The starting design is a 94-residue minibinder that lays its second and third helices against an HTH arsR-type domain-containing protein from Pseudonocardia.

Target sequence: MHAPTRLSLLSLLSATDRIEFGLLRDGLALSDSALSKQLGILEEAGLVALERDGVGRGKRVRVRMTDSGRRTFDDHVAALQAIVRRGAPGPPSQSTSAS

Starting design: EEEEEEEDEDEDEIKELIAELEDLIDSLEKAASDNPEVAEEFHEFFKGGKGMIKIARSSAKNGDDTTRFRRILRRFAGFMRKILTAFIEARRRS

Predicted structure:
Amino acid sequence: MHAPTRLSLLSLLSATDRIEFGLLRDGLALSDSALSKQLGILEEAGLVALERDGVGRGKRVRVRMTDSGRRTFDDHVAALQAIVRRGAPGPPSQSTSAS
Amino acid sequence: EEEEEEEDEDEDEIKELIAELEDLIDSLEKAASDNPEVAEEFHEFFKGGKGMIKIARSSAKNGDDTTRFRRILRRFAGFMRKILTAFIEARRRS
Repeated sequence: MHAPTRLSLLSLLSATDRIEFGLLRDGLALSDSALSKQLGILEEAGLVALERDGVGRGKRVRVRMTDSGRRTFDDHVAALQAIVRRGAPGPPSQSTSAS
Repeated sequence: EEEEEEEDEDEDEIKELIAELEDLIDSLEKAASDNPEVAEEFHEFFKGGKGMIKIARSSAKNGDDTTRFRRILRRFAGFMRKILTAFIEARRRS
């Protein structure tokens, strides 16, 4: 499941410790329903945690990256750096015995 | 032009961070244009940063608490700087 919007979400969450739903929505220019859908997918995958303070009509939701989410994002950043470094002079491909 | 810019130090710091982020984004877009795989990843990464810049400008103008936004922008700049350095080193050597 490769959704570009989810990468944008994780990058914002890695830059914030906790962020309110409204700020996250505005930062990504998403509708309420679009953001709710994406956060649900990330929560089901264990990458974010939703904190609901709400009683009554208030949907004061804060979003936080979990340890698993941080790890996933850090792995993506590392993969990006590796791709960039491979674009330079080719390091030897000695992975034949890499088990 | 700089006659009455002593009103709000938070606004000055936000403006500097935004300018740095915009420079970083431009540099990364240019650097990634040669690598379609990387360009696609950066495009998604940039959406978050560009959106946060717009919100930070609006919040600073309204006099909202900007401490969080300055922290967020600095962390974004840190991420982008790390990747840009890798790009520059790779292109320099090749």

From binder helix 2, E41 and F42 meet the target's L80, F45 rests on its S11 and F73, M52 on L12, and I55 on L23, D26 and G27. Binder helix 3 runs from a salt bridge between R71 and the target's D17, past the target's A15 and F73, to where A86 and F87 cover the target's V84. All structures and effects on binding described here are computed rather than measured.

The first round tries F87L, near the end of binder helix 3. Should this substitution be made, recognition of the target is predicted to deteriorate. The phenylalanine lies against the target's V84, whereas the leucine variant cannot be placed reliably. Leucine is also hydrophobic, so the loss may reflect its shorter reach or branched shape. The starting design is kept.

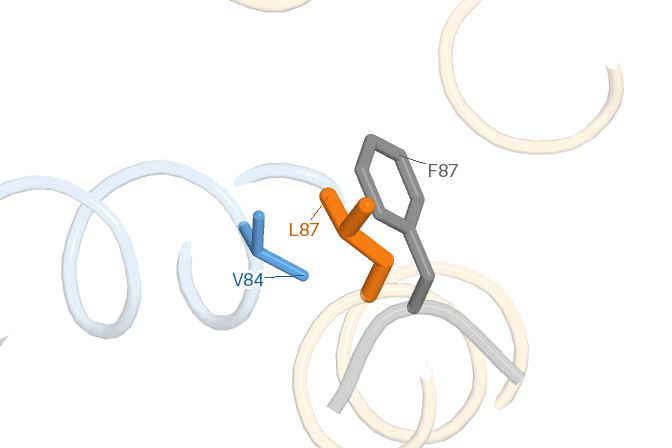
F87L beside the target's V84, with the variant laid onto the earlier design's pose, the old side chain gray, the new one orange and the target blue. Throughout, dashed lines are the polar contacts of just the one model drawn; the text counts only contacts that most of the models share.

Together, E44L and F45Q in helix 2 render the binder far less potent in predicted binding. E44 touches the target's P4 and makes a backbone hydrogen bond to S8, while F45 covers the target's S11 and F73. No dependable arrangement emerges for the variant, which is dropped. A polar amide may be a poor partner for the target's F73, although either substitution could be responsible.

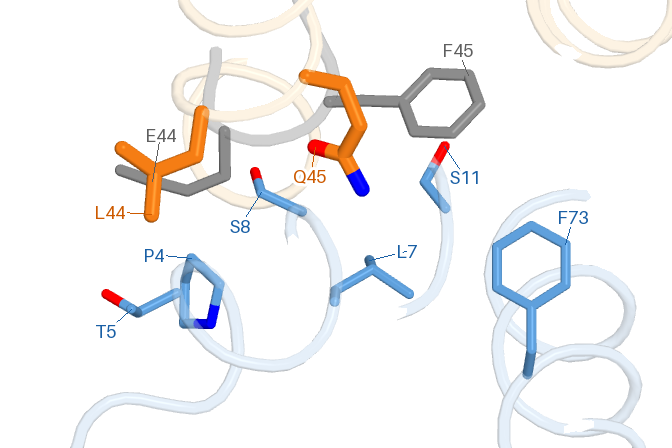
E44L and F45Q with the target's P4, L7, S8, S11 and F73.

K82L and A86Y, applied to helix 3, are expected to yield a much looser binder. K82 only grazes the target's Q81, and the small A86 sits against the target's V84. The variant's position on the target is uncertain. Tyrosine may need more room than alanine leaves, but the pair does not separate this from the loss of lysine's charge.

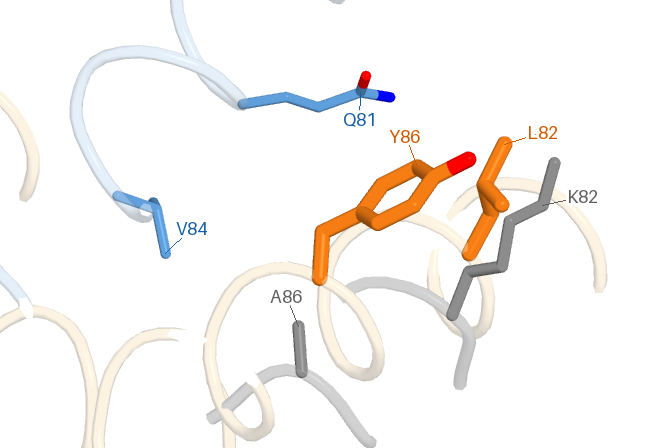
K82L and A86Y opposite the target's Q81 and V84.

For the variant carrying G48H and I55T in helix 2, predicted affinity declines steeply. G48 lies just within reach of the target's S8, L12, G27 and L28, and I55 rests on the patch around the target's L23. The variant finds no well-defined fit. Crowding where glycine had no side chain and a loss of hydrophobic surface at position 55 are both plausible causes.

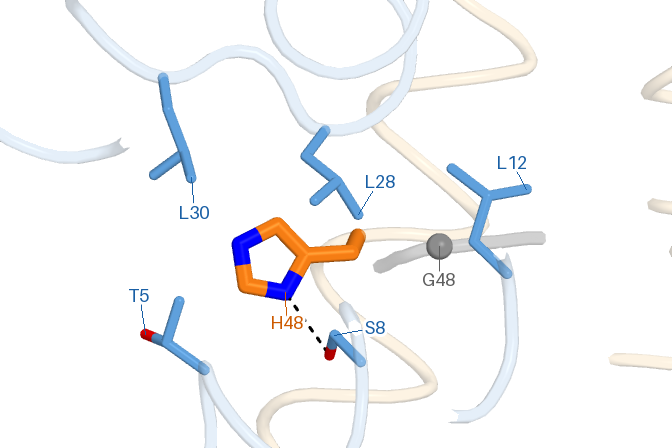
G48H among the target's T5, S8, L12, L28 and L30.

The next round assesses I72Y with K82T, both in helix 3; the variant is predicted to bind less strongly than the starting design. I72 lies on the target's A15 and T16, where a helix gives way to a loop, while K82 is peripheral. A rigid aromatic ring may suit that corner poorly, though without a trustworthy structure the cause stays open.

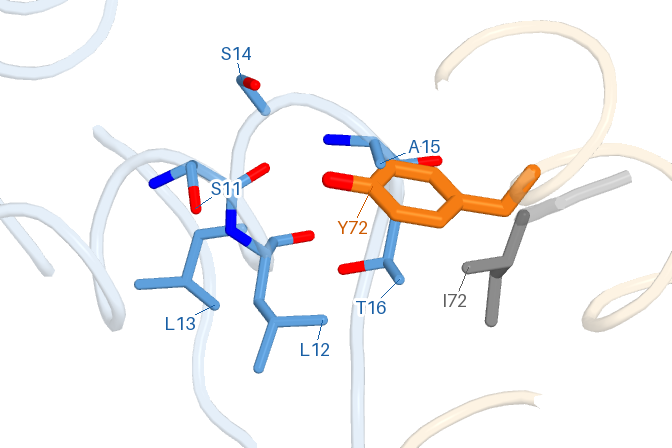
I72Y, laid onto the earlier design's pose, beside the target's S11 through T16.

Should R68K be made in helix 3, modelled recognition of the target worsens. R68 only brushes the target's R18 and E20, yet the lysine variant has no clear placement. Lysine keeps the positive charge and gives up some reach and hydrogen-bonding capacity, but such light contacts do not explain the result.

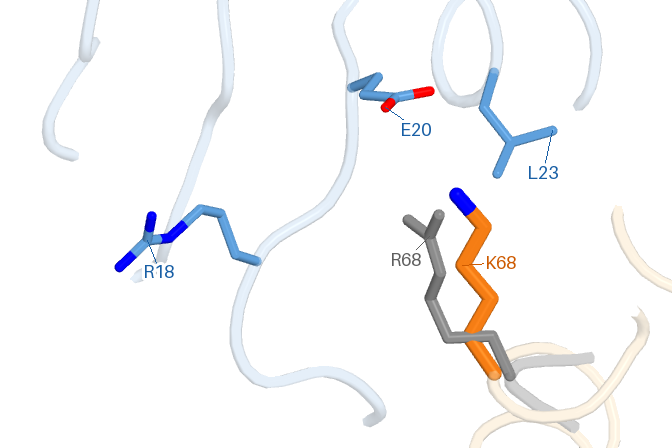
R68K near the target's R18, E20 and L23.

E41V, in helix 2, leaves the binder's predicted potency about where it was. Valine rests on the target's L80 just as glutamate does. This suggests that the contact relies on the carbon portion of the side chain, and that glutamate's charge adds little as positioned. The starting design remains the best so far.

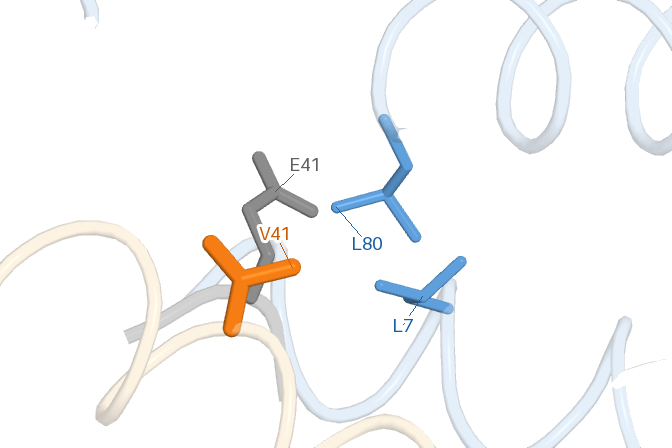
E41V with the target's L7 and L80.

F42L in helix 2 and F87M in helix 3 yield a binder computed to be roughly equivalent to the starting design. L42 almost loses touch with the target's L80, while M87 maintains the contact with the target's V84. Methionine is longer and more flexible than leucine, which may be why it appears tolerated at position 87. Neither substitution is carried forward.

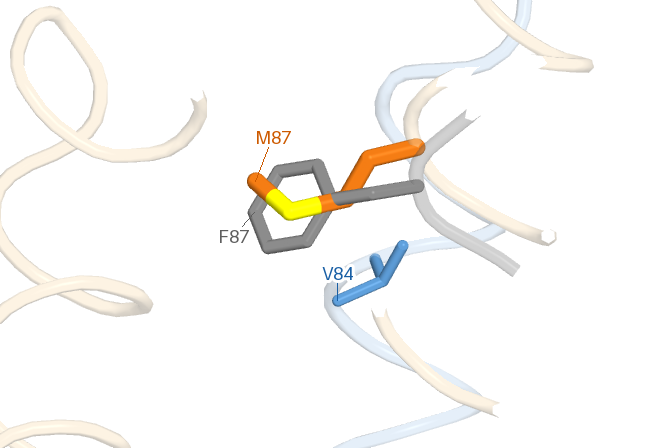
F87M beside the target's V84.

For the variant with E41D in helix 2 and F76M in helix 3, predicted affinity improves. D41 keeps the contact with the target's L80, adds one with L7 and forms a hydrogen bond to H76. M76 stays on the target's L12 and A15 but lets go of S11. Elsewhere, binder V38 meets the target's L80 and I83, and binder I83 meets the target's V77, while binder E44 loses its backbone hydrogen bond.

The shorter acid may hold its carboxylate at a better distance from the histidine, and the slimmer methionine may let the helices settle differently. Neither can be credited alone, and both enter the best design so far.

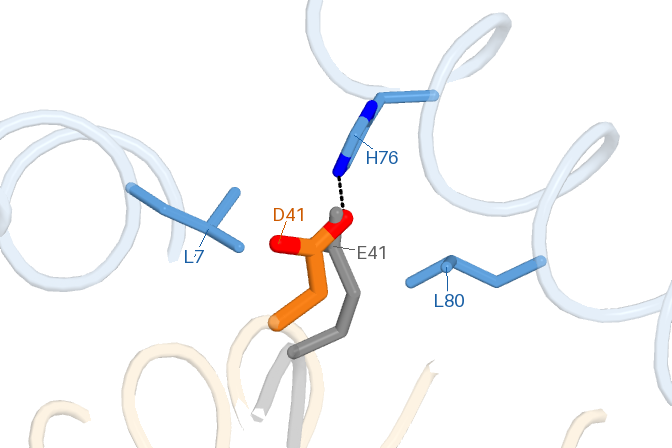
E41D with the target's L7, H76 and L80.

I55F and I83F are assessed on this new background; the variant is predicted to bind far less strongly. Binder I55, in helix 2, lies on the target's L23 and G27, and binder I83, in helix 3, on the target's V77. With both enlarged, no convincing complex is found, perhaps because one or both rings hold the surfaces apart. Both isoleucines stay.

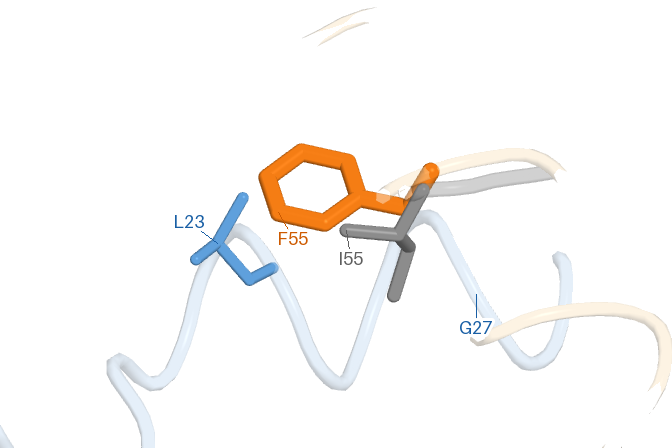
I55F, laid onto the earlier design's pose, with the target's L23 and G27.

Should R68Y and F87E be made, toward opposite ends of helix 3, recognition is expected to deteriorate. In the best design so far, R68 forms a salt bridge with the target's E20. Tyrosine trades this for a hydrogen bond to the backbone of the target's R18 and contact with I19. E87 still touches the target's V84, but binder F42 leaves the target's L80. The lost ion pair or a charge beside a hydrophobic surface could outweigh the new contacts, and the pair is set aside.

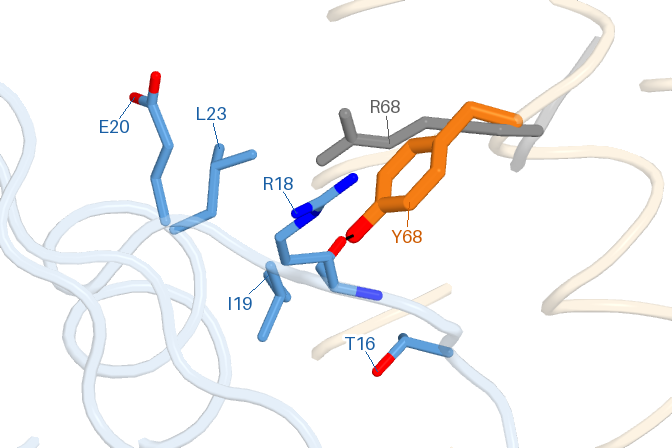
R68Y with the target's R18, I19, E20 and their neighbours.

I72M, in helix 3, renders the binder far more potent in predicted binding. Isoleucine touches the target's A15 and T16, whereas methionine touches only T16. Other changes are spread out: binder E44 gains contact with the target's S8, K54 with its G27 and I55 with its L12, while binder M76 and I83 lose the target's L12 and V77, respectively.

The gain belongs to this lone substitution, although the local contacts do not account for it. A flexible, unbranched side chain may allow helix 2 to seat more closely. M72 joins the best design so far.

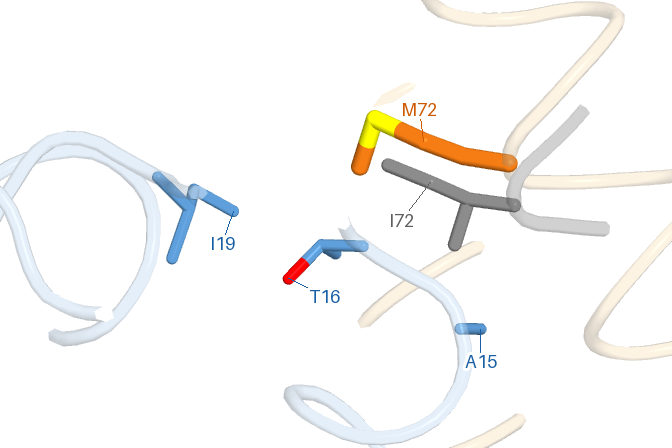
I72M beside the target's A15, T16 and I19.

G48M, applied to this design, yields a far looser binder in the prediction. Glycine faces the target's S8, S11, L12 and L28 with only the lightest contact, and the methionine variant cannot be positioned with any certainty. Taken with the earlier histidine variant, this suggests that helix 2 passes too close to the target here to admit a large side chain. Glycine is retained.

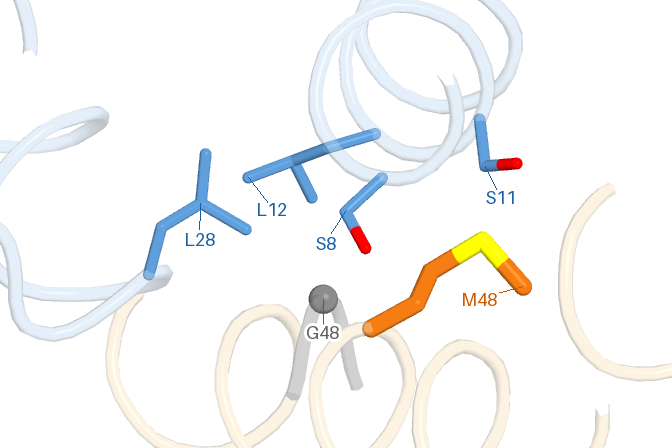
G48M among the target's S8, S11, L12 and L28.

For the D41T and M76Q variant, computed affinity falls sharply. T41 loses the target's L7 and the hydrogen bond to H76, and scarcely reaches L80. Binder V38 also comes away from the target's L80 and I83. Q76 keeps the target's A15 and adds a hydrogen bond to the backbone of S11, while binder R75 comes close to the target's like-charged R70. The new bond apparently cannot repay the losses around position 41 or the cost of burying an amide. Neither substitution is kept.

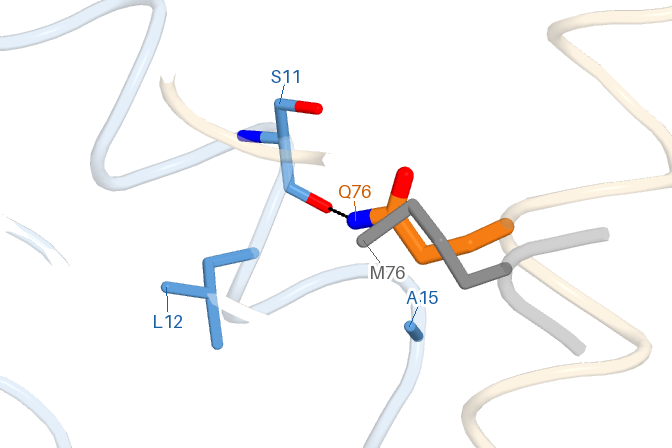
M76Q with the target's S11, L12 and A15.

The next round assesses E44A in helix 2 with A90W in helix 3; the variant is predicted to bind about as strongly as the best design so far. E44 lies on the target's L7 and S8, whereas A44 lies on P4 and L7 and regains the backbone hydrogen bond to S8. Position 90 shifts from the target's V84 to R85, and binder V38 picks up the target's V84. These exchanges seem to offer no net advantage, and the variant is not adopted.

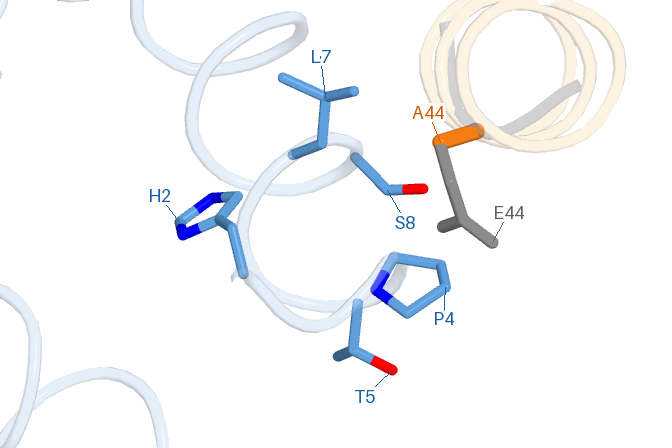
E44A with the target's H2, P4, T5, L7 and S8.

Should V38L and S94A be made, predicted recognition deteriorates severely. V38, in the loop before helix 2, touches the target's L80 and I83, but leucine keeps only I83. Nearby, binder D41 loses the target's L7 and its hydrogen bond to H76, and binder E44 leaves the target's S8. New contacts from binder F45 and M76 around the target's S11 do not compensate. Since the binder's last residue only skims the target's tail in either form, the larger loop residue is the likelier cause, though it is not tested alone.

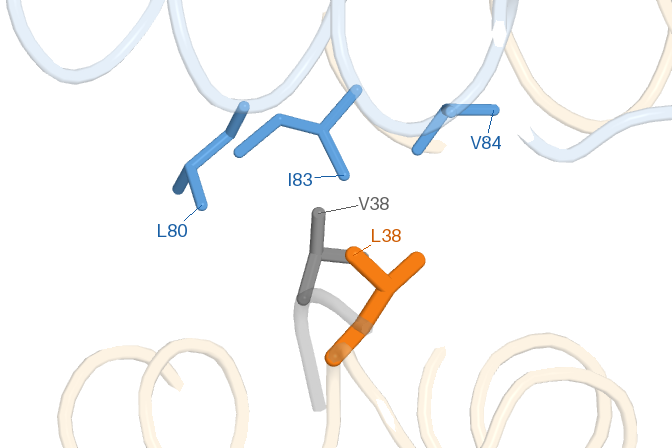
V38L opposite the target's L80, I83 and V84.

E44A with F45I renders the binder far more potent, as modelled. A44 again lies on the target's P4 and L7 and makes the backbone hydrogen bond to S8. F45, in the design being edited, touches the target's L7, F73, V77 and L80. Isoleucine keeps only L7, along with the existing backbone hydrogen bond to the target's S11, and binder F42 loses the target's V84.

The thinner contacts do not explain the gain, though a smaller hydrophobic side chain may relieve crowding. The neutral result for E44A with A90W points toward F45I or the combination, without isolating either. Both substitutions are carried forward.

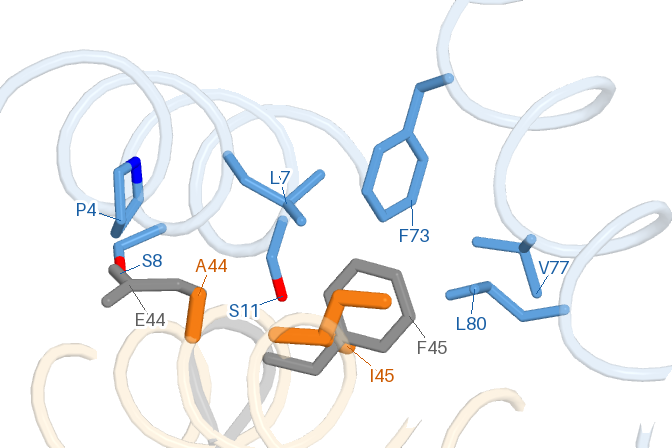
E44A and F45I with the target's P4, L7, S8, S11, F73, V77 and L80.

N35F, applied to the loop before helix 2, yields a binder of about the same predicted strength as the best design so far. Asparagine touches the target's V84. Phenylalanine also reaches the target's A88 and P89, and binder F42 regains its contact with V84. The added surface lies toward a tail that may be too mobile to offer much, and N35 stays.

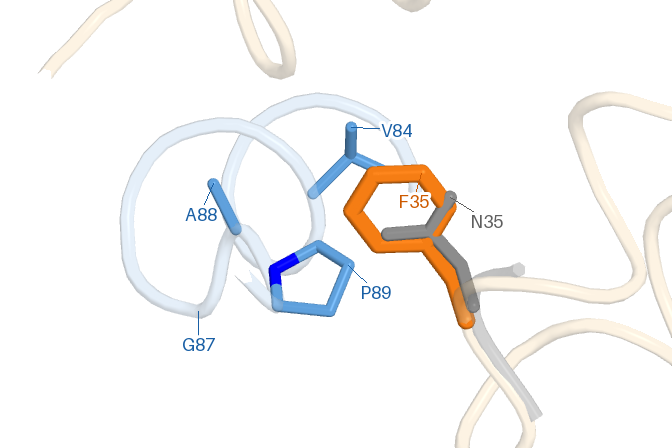
N35F with the target's V84, G87, A88 and P89.

For the variant with I55Y in helix 2 and R75I in helix 3, predicted affinity declines greatly. I55 nestles among the target's L12, I19, L23 and G27, but tyrosine keeps only L23, and binder K54 comes off the target's G27. I75 still touches the target's A15 and removes the like-charge approach to R70, but gives up a salt bridge with D17. Poorer hydrophobic fit and the missing ion pair may both contribute, and the variant is discarded.

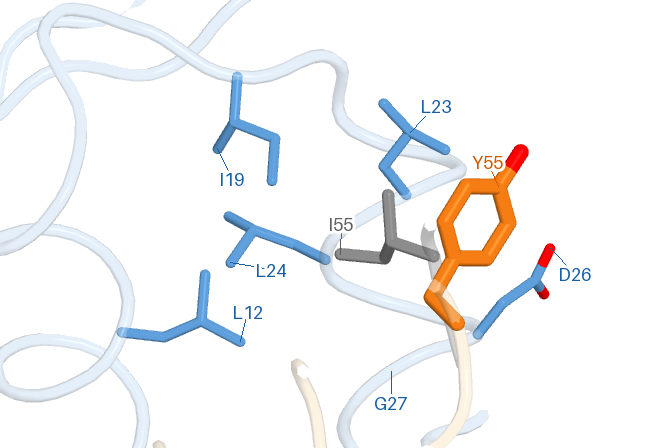
I55Y among the target's L12, I19, L23, G27 and their neighbours.

The best design overall carries E41D, E44A, F45I, I72M and F76M. It is predicted to bind far better than the starting design, and its interface is modelled with confidence.

Final design: EEEEEEEDEDEDEIKELIAELEDLIDSLEKAASDNPEVAEDFHAIFKGGKGMIKIARSSAKNGDDTTRFRRMLRRMAGFMRKILTAFIEARRRS

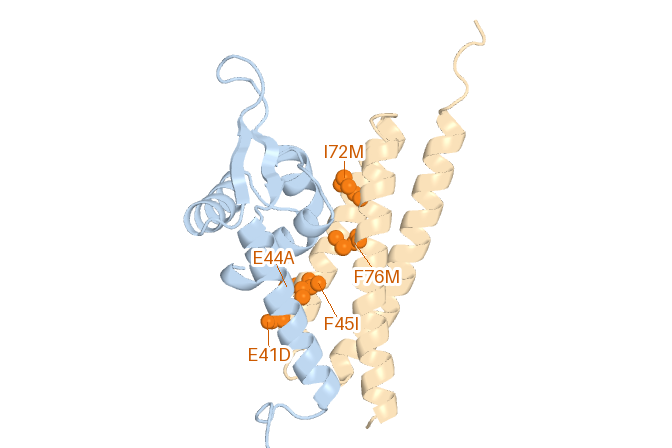
The whole final complex, with the target pale blue, the binder pale orange and the side chains that differ from the start as orange spheres.

The predictions favor a binder that covers this target's hydrophobic surface with side chains of moderate size. On helix 2, that means alanine at 44 and isoleucine at 45 against the target's L7, glycine at 48, and isoleucine at 55 among the target's L12, I19 and L23. On helix 3, they favor flexible methionines at 72 and 76 beside the target's T16 and A15, with the clearest evidence for 72. Binder V38 and a hydrophobic residue with enough reach at 87 cover the target's L80, I83 and V84. Polar partners border this surface: binder D41 hydrogen-bonds to the target's H76, and binder R68, R71 and R75 pair with the target's acidic loop residues, E20 and D17.

The predictions disfavor bulk at binder position 48 and, on the evidence of paired substitutions, aromatic rings at 55, 72 or 86, polar groups at 45, 76 or 87, and removal of the salt-bridging arginines. Large rings added at the rim, at 35 or 90, bring no evident benefit. This target appears to reward side chains that let both helices sit closely, even at the price of some individual contacts.